# Nanobody edits against an NTF2-family protein: a design review

## The target surface and the starting interface

The surface covered by the binder is a greasy patch on the target's helices, formed by Phe17, Val22, Phe25, Val56 and Ile59. It has a polar, mostly acidic border: Ser63, Glu64, Glu66 and Glu67 on one side, Glu53 on another, with Lys94 as a nearby positive charge. The target is a nuclear transport factor 2 family protein from an Acidobacteriota bacterium, and the binder is a nanobody. All structures and binding outcomes here were computed, and are presumably reasonable guesses rather than measurements.

Target sequence: MNEQENTKLVKRVYELFKSGDVEGFLNMFSDDVSWETPKVENTPFNGKISGKENLVNWITAYSEAEEMTVFEQDEFIAQGDKVVMLGHCETRTKVTNKNFATNLVHIIPLKTAKLRDFSNFSTPLPLKKPTLRHKLRKFQ

Starting binder sequence: QVQLVESGGGLVQAGGSLRLSCAASGSFFAFKTMGWYRQAPGKQRELVAAIDLLGRTNYADSVKGRFTLSRDNAKNTVYLQMNSLKPEDTAVYYCNVERSRDYWGQGTQVTVSS

A model of the two together, with the target as the first chain:
């Protein structure tokens, strides 16, 4: 797939997620998807997740711990078989009832019409008494 | 902020049926695991049924075969269909996100007369 087609596919993933089309969203991923997100100490969120079933479990755990109030994709950069999404979010951590905002980087290599790898990177914003944050981590 | 409003409780004879509803506000409802809990006087709150983002359900043994949990993501609502009700089902019923420990609504009273 060319870079324009890759960008459209990745934008579709976010559209499905934000509209609550769970089946459509999950069908965009291969069964052996690898999902990496920053580790955050003392939280249920871990670094690397393998397989679609474990991805579902992680999304469930995240949604139970966090109330995401803003989730915006600001820019997409495609080069070769990769799409990079630059965005931002605002969330409320349910355990602490604190709000935080962060910048996000998602790195999405595409070898087929389905997503096999997903890496989430974040840069924390200063918070009064830090609660839960995603750390930057690159996945190979 | 997630807000949860339970409804559909009432007084019913043993063997009867009720349908409870839980309307949720907040983002990403479709991806949350939602649960119904109940608390009888003098007892601890217990999980009755839960439904995940894939629609997979689990039930407490005491209600299996009698209660059916479903969700409508377009309406941000979960439903608990309660059939073949027994006096021991009498309780205040609460909906919540599974594993939430700090936030409970007022619930809806279900009373089953013998």

Residues are numbered sequentially along each chain. In the starting model, the binder's first loop (CDR1) put Phe31 into the greasy patch and Phe28 beside Phe17, while Lys32 paired with Glu67. In the second loop (CDR2), Leu53 and Leu54 lay against Val56, and Arg56 formed a salt bridge with Glu53. In the third (CDR3), Arg99 paired with Glu64, near which Glu98 placed a like charge.

## The first two loops over the helices

Trial 1 combined three edits in the first loop: Ser27Met, Phe28Met and Ala30Val. The variant was predicted to bind more weakly, so the starting design remained the parent. Ser27 had hydrogen-bonded to the backbone of target Met68, Phe28 had packed against Phe17, Met68 and Phe71, and Ala30 had rested on Gly20. The model could not place the three new side chains reliably. Methionine cannot replace serine's hydrogen bond, which may have contributed, but the edits were not separated.

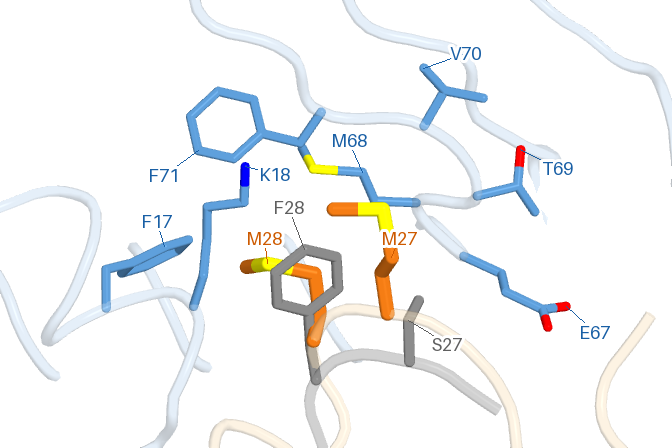
Ser27Met and Phe28Met near target residues Phe17, Glu67, Met68 and Phe71, with the old side chains gray, the new ones orange and the target blue. Each close-up shows one of several predicted models, with close polar atoms joined by dashes; a bond that most other predictions lack is treated as absent in the text.

Trial 2 made one edit in the second loop, Leu53Ser. Predicted binding was stronger, and Ser53 was carried forward. Leu53 had packed on Val22 and Val56; the serine made only marginal contact with them and with Thr60. The gain therefore did not come from more contact at this position. A smaller side chain may simply have fitted better.

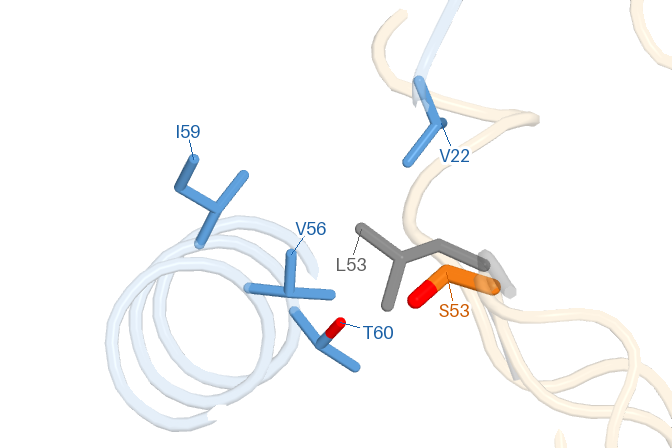
Leu53Ser beside target residues Val22, Val56, Ile59 and Thr60.

Trial 3 tested Phe31Trp, at the center of the first loop. Predicted affinity rose, and Trp31 joined the parent. The phenylalanine had packed on Phe17, Val22, Phe25 and Ile59, with its backbone hydrogen-bonded to Thr60. Tryptophan kept all of this, and its side chain added a hydrogen bond to the backbone of Phe17. A larger aromatic that can also hydrogen-bond plausibly suits this greasy patch.

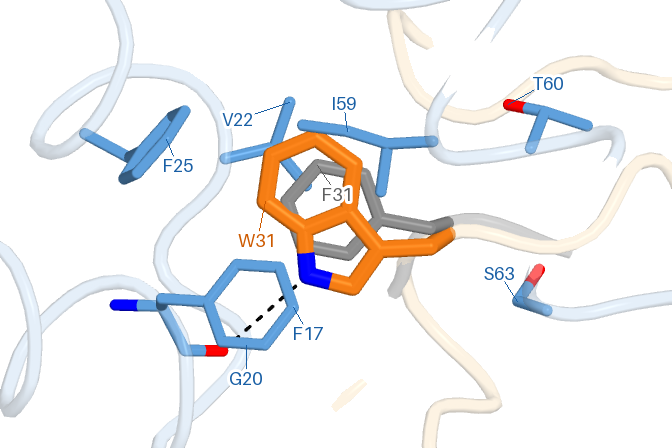
Phe31Trp among target residues Phe17, Val22, Phe25, Ile59 and Thr60.

## The polar border near Ser63, Glu64 and Lys94

Trial 4 paired Lys32Gln in the first loop with Val97Glu in the third. Predicted binding was about the same, and the parent was kept. Lys32, by now packed against Ser63, gave way to a glutamine that hydrogen-bonded to that residue's backbone. Val97 had touched Glu64; its glutamate replacement formed a salt bridge with Lys94. These new polar contacts brought no predicted net benefit, possibly because a new negative charge also sat in acidic surroundings.

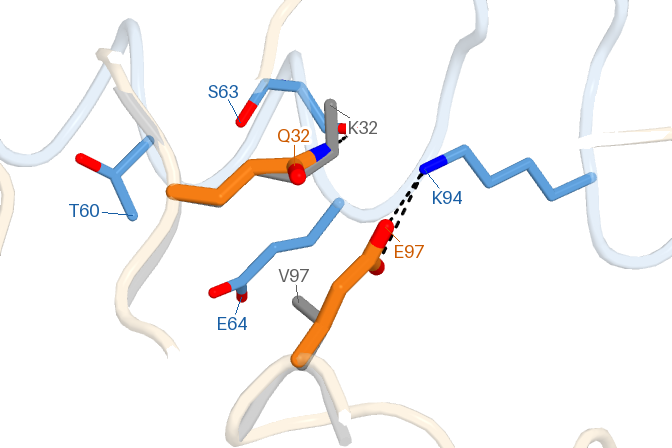
Lys32Gln and Val97Glu near target residues Ser63, Glu64 and Lys94.

Trial 5 brought together Ser53Ala in the second loop and Glu98Lys and Ser100Val in the third. The combination was predicted to bind more tightly, and all three edits entered the parent. Ala53 still only grazed Val22, Val56 and Thr60. Neither Glu98 nor Lys98 held a steady contact, and residue 100 touched Lys94 only lightly before and after. Exchanging a negative for a positive charge near an acidic surface may have helped, but the contacts do not show which edit mattered.

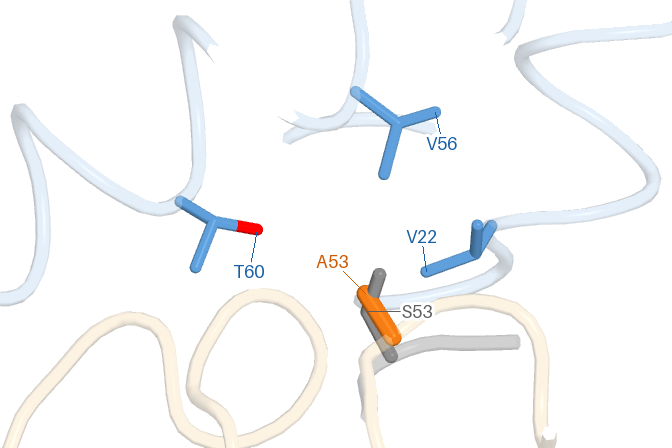
Ser53Ala beside target residues Val22, Val56 and Thr60.

## From Ser19 across to Glu53

Trial 6 joined Phe28Lys and Ala30Gly, both in the first loop. Predicted affinity fell, and the parent was unchanged. Phe28 had packed on Phe17 and Met68, whereas Lys28 lay against Ser19. Gly30 made less contact with Gly20 than the alanine had. The binder also shifted: Ser27 lost its hydrogen bonds to Glu67 and Met68, while Arg56 gained one to Asn57. Giving up aromatic packing may have cost something, though the two edits cannot be told apart.

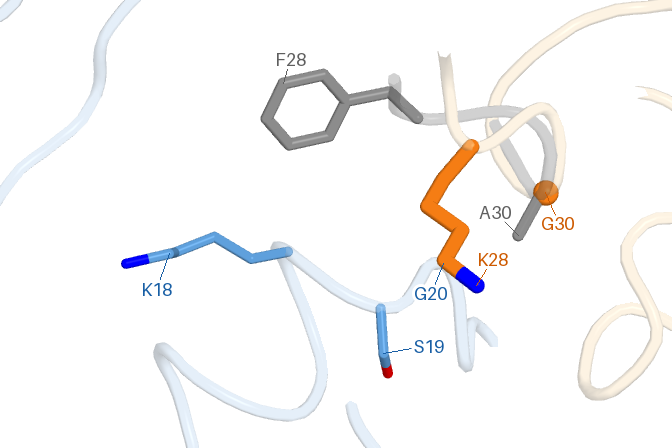
Phe28Lys and Ala30Gly near target residues Lys18, Ser19 and Gly20, with the old binder laid onto the new pose.

Trial 7 changed Lys32Ile in the first loop together with Leu54Gln and Arg56Lys in the second. This variant was predicted to bind much more weakly and was set aside. Ile32 still packed on Ser63 and Glu64, Gln54 still lay on Val56, and Lys56 preserved the salt bridge with Glu53. Ser27 again lost its hydrogen bonds. Placing greasy isoleucine on a polar border, or polar glutamine on a greasy residue, may have been unfavorable; the largely preserved contacts do not account for so large a drop.

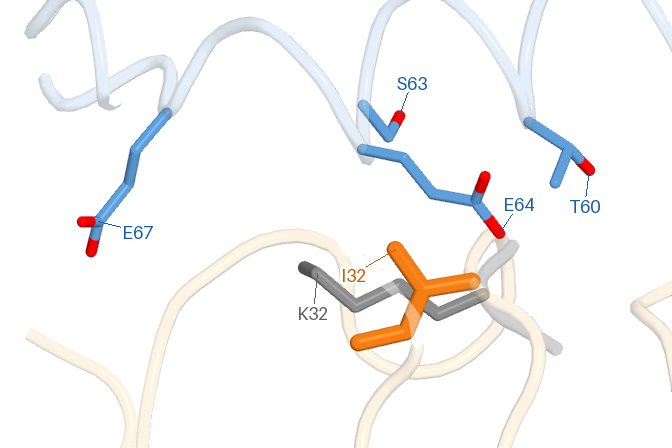
Lys32Ile near target residues Ser63, Glu64 and Glu67.

Trial 8 returned to Phe28Lys, now with Phe29Ile and Lys32Asn, all in the first loop. Predicted binding was stronger, and the three edits were carried forward. Lys28 again settled on Ser19, residue 29 had no steady contact in either form, and Asn32 hydrogen-bonded to Ser63. The pose shifted, bringing Leu54 onto Glu53, Val100 onto Glu66 and Arg56 within hydrogen-bonding reach of Asn57. Ser27 lost the same bonds as before, so that loss alone did not decide the outcome. Asparagine's short polar side chain may suit Ser63, but the credit cannot be divided.

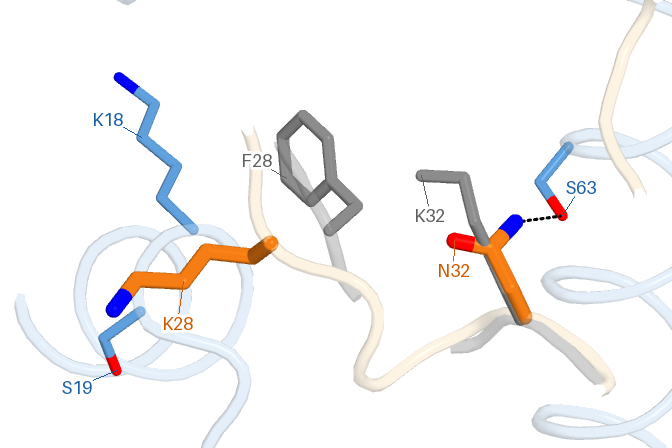
Phe28Lys and Lys32Asn near target residues Lys18, Ser19 and Ser63, with the old binder laid onto the new pose.

## The strand edge and the greasy patch

Trial 9 combined Leu54Phe in the second loop with Val100Pro and Tyr103Ile in the third. Predicted binding was weaker, and the parent stood. Phe54 kept its contacts with Glu53 and Val56 and reached Leu26 as well. Pro100 still packed along the strand edge, on Glu64, Glu66 and Lys94. Tyr103, however, had hydrogen-bonded to Glu67, and isoleucine made no steady contact. Losing that polar partner is one possible reason among three simultaneous edits.

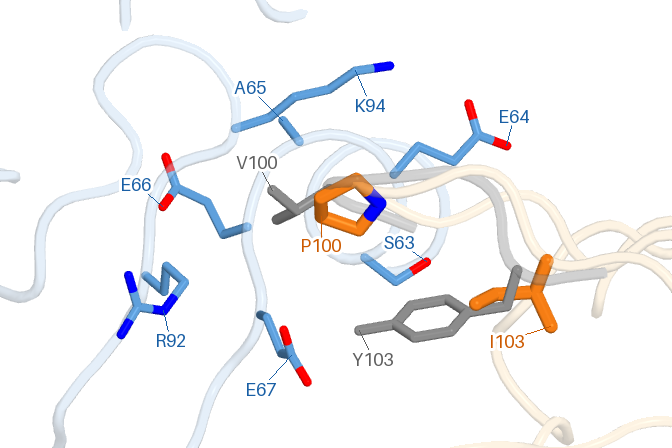
Val100Pro and Tyr103Ile near target residues Glu64, Glu66, Glu67 and Lys94.

Trial 10 isolated one position with Trp31Val. Predicted affinity fell sharply, and Trp31 stayed. The tryptophan had packed on Phe17, Val22, Phe25, Val56 and Ile59, with hydrogen bonds to the Phe17 backbone and to Thr60. Valine could not be placed reliably, so its contacts are unknown. It is much smaller and not aromatic, and probably could not fill the same space.

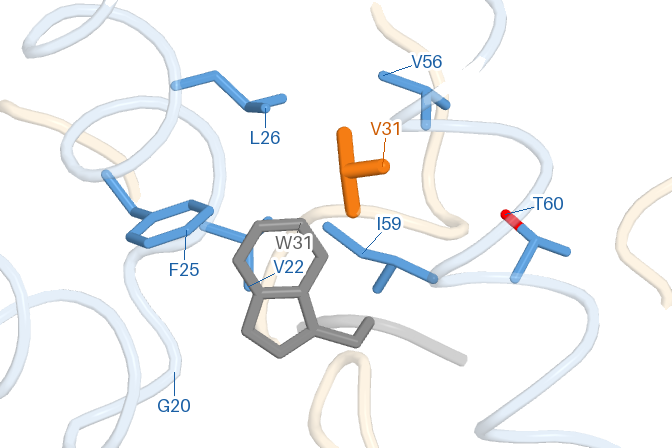
Trp31Val among target residues Val22, Phe25, Val56, Ile59 and Thr60.

Trial 11 joined Trp31Asn with Val100Arg in the third loop. It was predicted to bind far more weakly, and the parent was retained. Trp31 had the contacts just described, and Val100 had packed on Glu66, Glu67 and Lys94. Neither replacement was placed with confidence. A small polar asparagine is a poor chemical match for a greasy patch, which probably hurt, although the arginine's share is unknown.

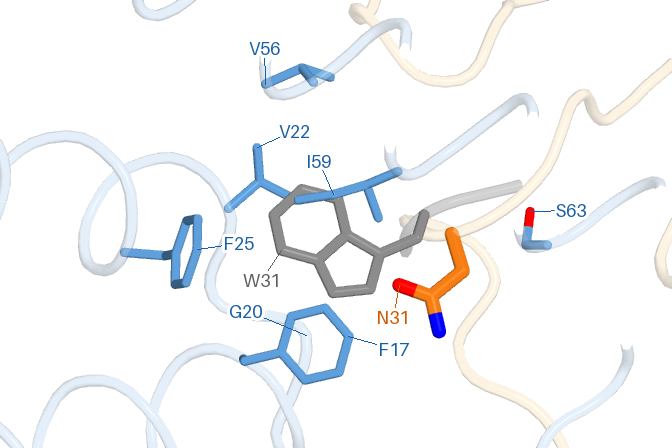
Trp31Asn among target residues Phe17, Val22, Phe25, Val56 and Ile59, laid onto the earlier design's pose.

## All three loops across the surface

Trial 12 spread its edits over the loops: Ala30Val, Leu54Val and Arg99Thr. Predicted binding hardly changed, and the parent was kept. Val30 still packed on Gly20, Val54 kept Val56 but lost Glu53, and Thr99 packed on Glu64 and Lys94 where Arg99 had made only light contact. The pose moved, with Asn73 in the framework gaining a hydrogen bond to the Gly20 backbone while Trp31 lost its bond to the Phe17 backbone. Gains and losses may have roughly balanced.

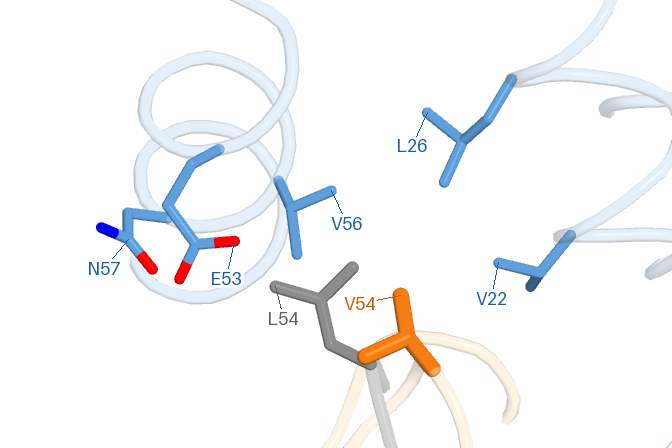
Leu54Val near target residues Leu26, Glu53 and Val56.

Trial 13 paired Thr33Asp in the first loop with Val100Leu in the third. Predicted binding was much weaker, and neither edit was kept. Thr33 had lightly touched Thr60 and Glu64; Asp33 placed a second negative charge close to Glu64. Leu100 still packed on Glu67 and Lys94, and added Arg92. Repulsion between the acids is a likely contributor, though the leucine was not tested alone.

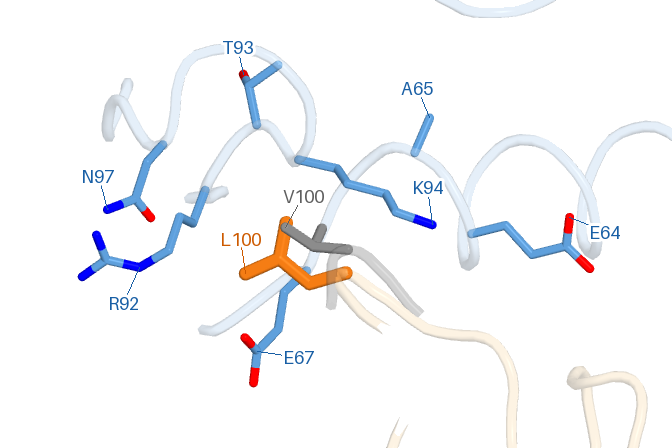
Val100Leu near target residues Glu64, Glu67, Arg92 and Lys94.

## The Gly20 turn and the Glu67 side

Trial 14 combined Ser27Asn and Ala30Gly in the first loop. The pair was predicted to bind more tightly and became part of the parent. Asn27 only brushed Glu67, where Ser27 had lacked a steady contact, and Gly30 touched Gly20 and Val22 more lightly than alanine had. Asn73 gained a hydrogen bond to the Gly20 backbone, while Arg56 lost its bond to Asn57 and Tyr103 its bond to Glu67. Glycine's small size may ease the fit beside Gly20, but the contacts leave the gain largely unexplained.

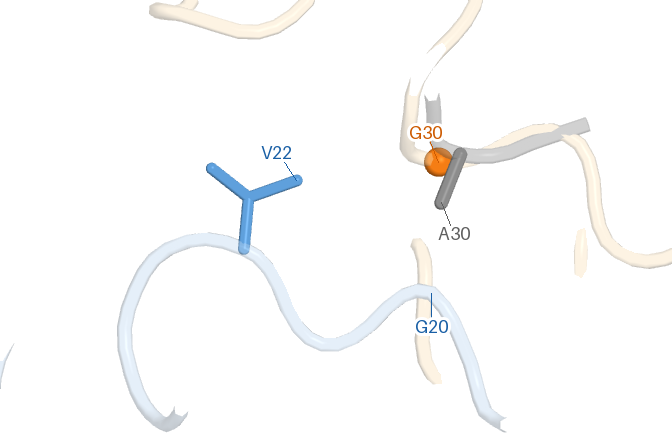
Ala30Gly beside target residues Gly20 and Val22.

Trial 15 set Trp31Phe alongside Arg99Leu in the third loop. Predicted affinity dropped steeply, and the parent was unchanged. Phe31 retained much of the greasy packing and the backbone bond to Thr60, but lost the side-chain bond to Phe17 and the contact with Val56. Arg99 had formed a salt bridge with Glu67; Leu99 made only glancing contacts. An uncharged side chain cannot replace that pairing, a plausible part of the loss that cannot be separated from the tryptophan edit.

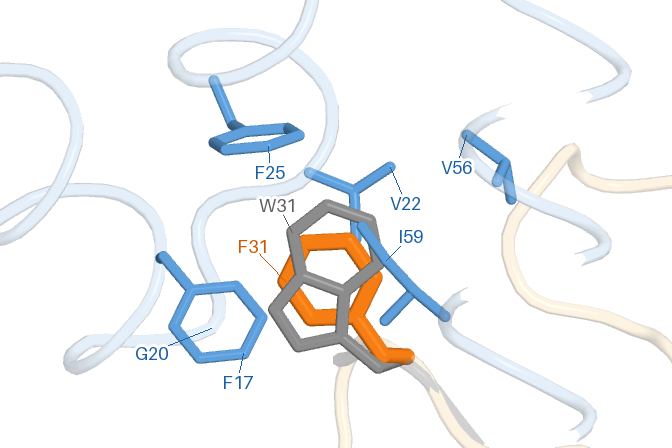
Trp31Phe among target residues Phe17, Val22, Phe25, Val56 and Ile59.

The best design overall was therefore the parent from trial 14, predicted to bind far more tightly than the start.

Final binder sequence: QVQLVESGGGLVQAGGSLRLSCAASGNKIGWNTMGWYRQAPGKQRELVAAIDALGRTNYADSVKGRFTLSRDNAKNTVYLQMNSLKPEDTAVYYCNVKRVRDYWGQGTQVTVSS

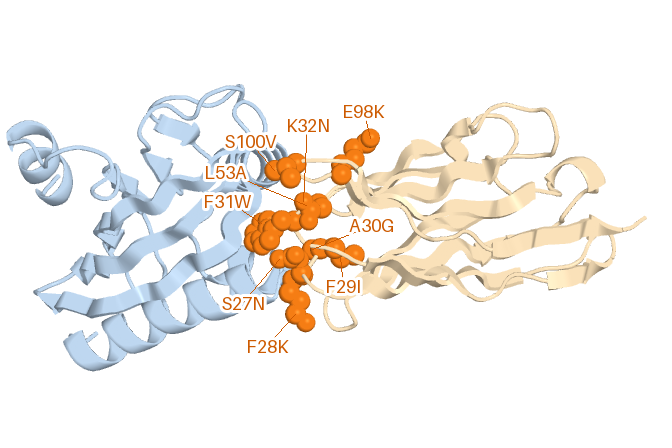
The whole final complex, with the target pale blue, the binder pale orange and the side chains that differ from the start shown as orange spheres.

## What this target wants from a binder

The predictions favored a large aromatic at position 31, buried against Phe17, Val22, Phe25, Val56 and Ile59. Tryptophan beat phenylalanine when tested alone, and valine alone was much worse; asparagine also fared badly, but in company. Position 53, by contrast, favored a small side chain: serine improved on leucine, and alanine appeared in a better combination.

Around the patch, the lessons are less certain. Position 32 seemed to suit a short polar residue facing Ser63, and isoleucine appeared only in a much weaker combination. Lys28 was context-dependent, featuring in one weaker and one stronger variant, and so was Gly30. Leu54 against Val56 and Arg56 against Glu53 are worth keeping, although valine at 54 was tolerated in a neutral combination. Val100 packed well along the strand edge, and no replacement there came with a gain.

The acidic border favors caution with negative charge, especially beside Glu64. Arg99 can pair with Glu67, but its value remains unsettled, since threonine was tolerated in one combination and leucine accompanied a large loss in another. The safest starting point the predictions offer is to keep Trp31, keep position 53 small, and test the border positions one at a time.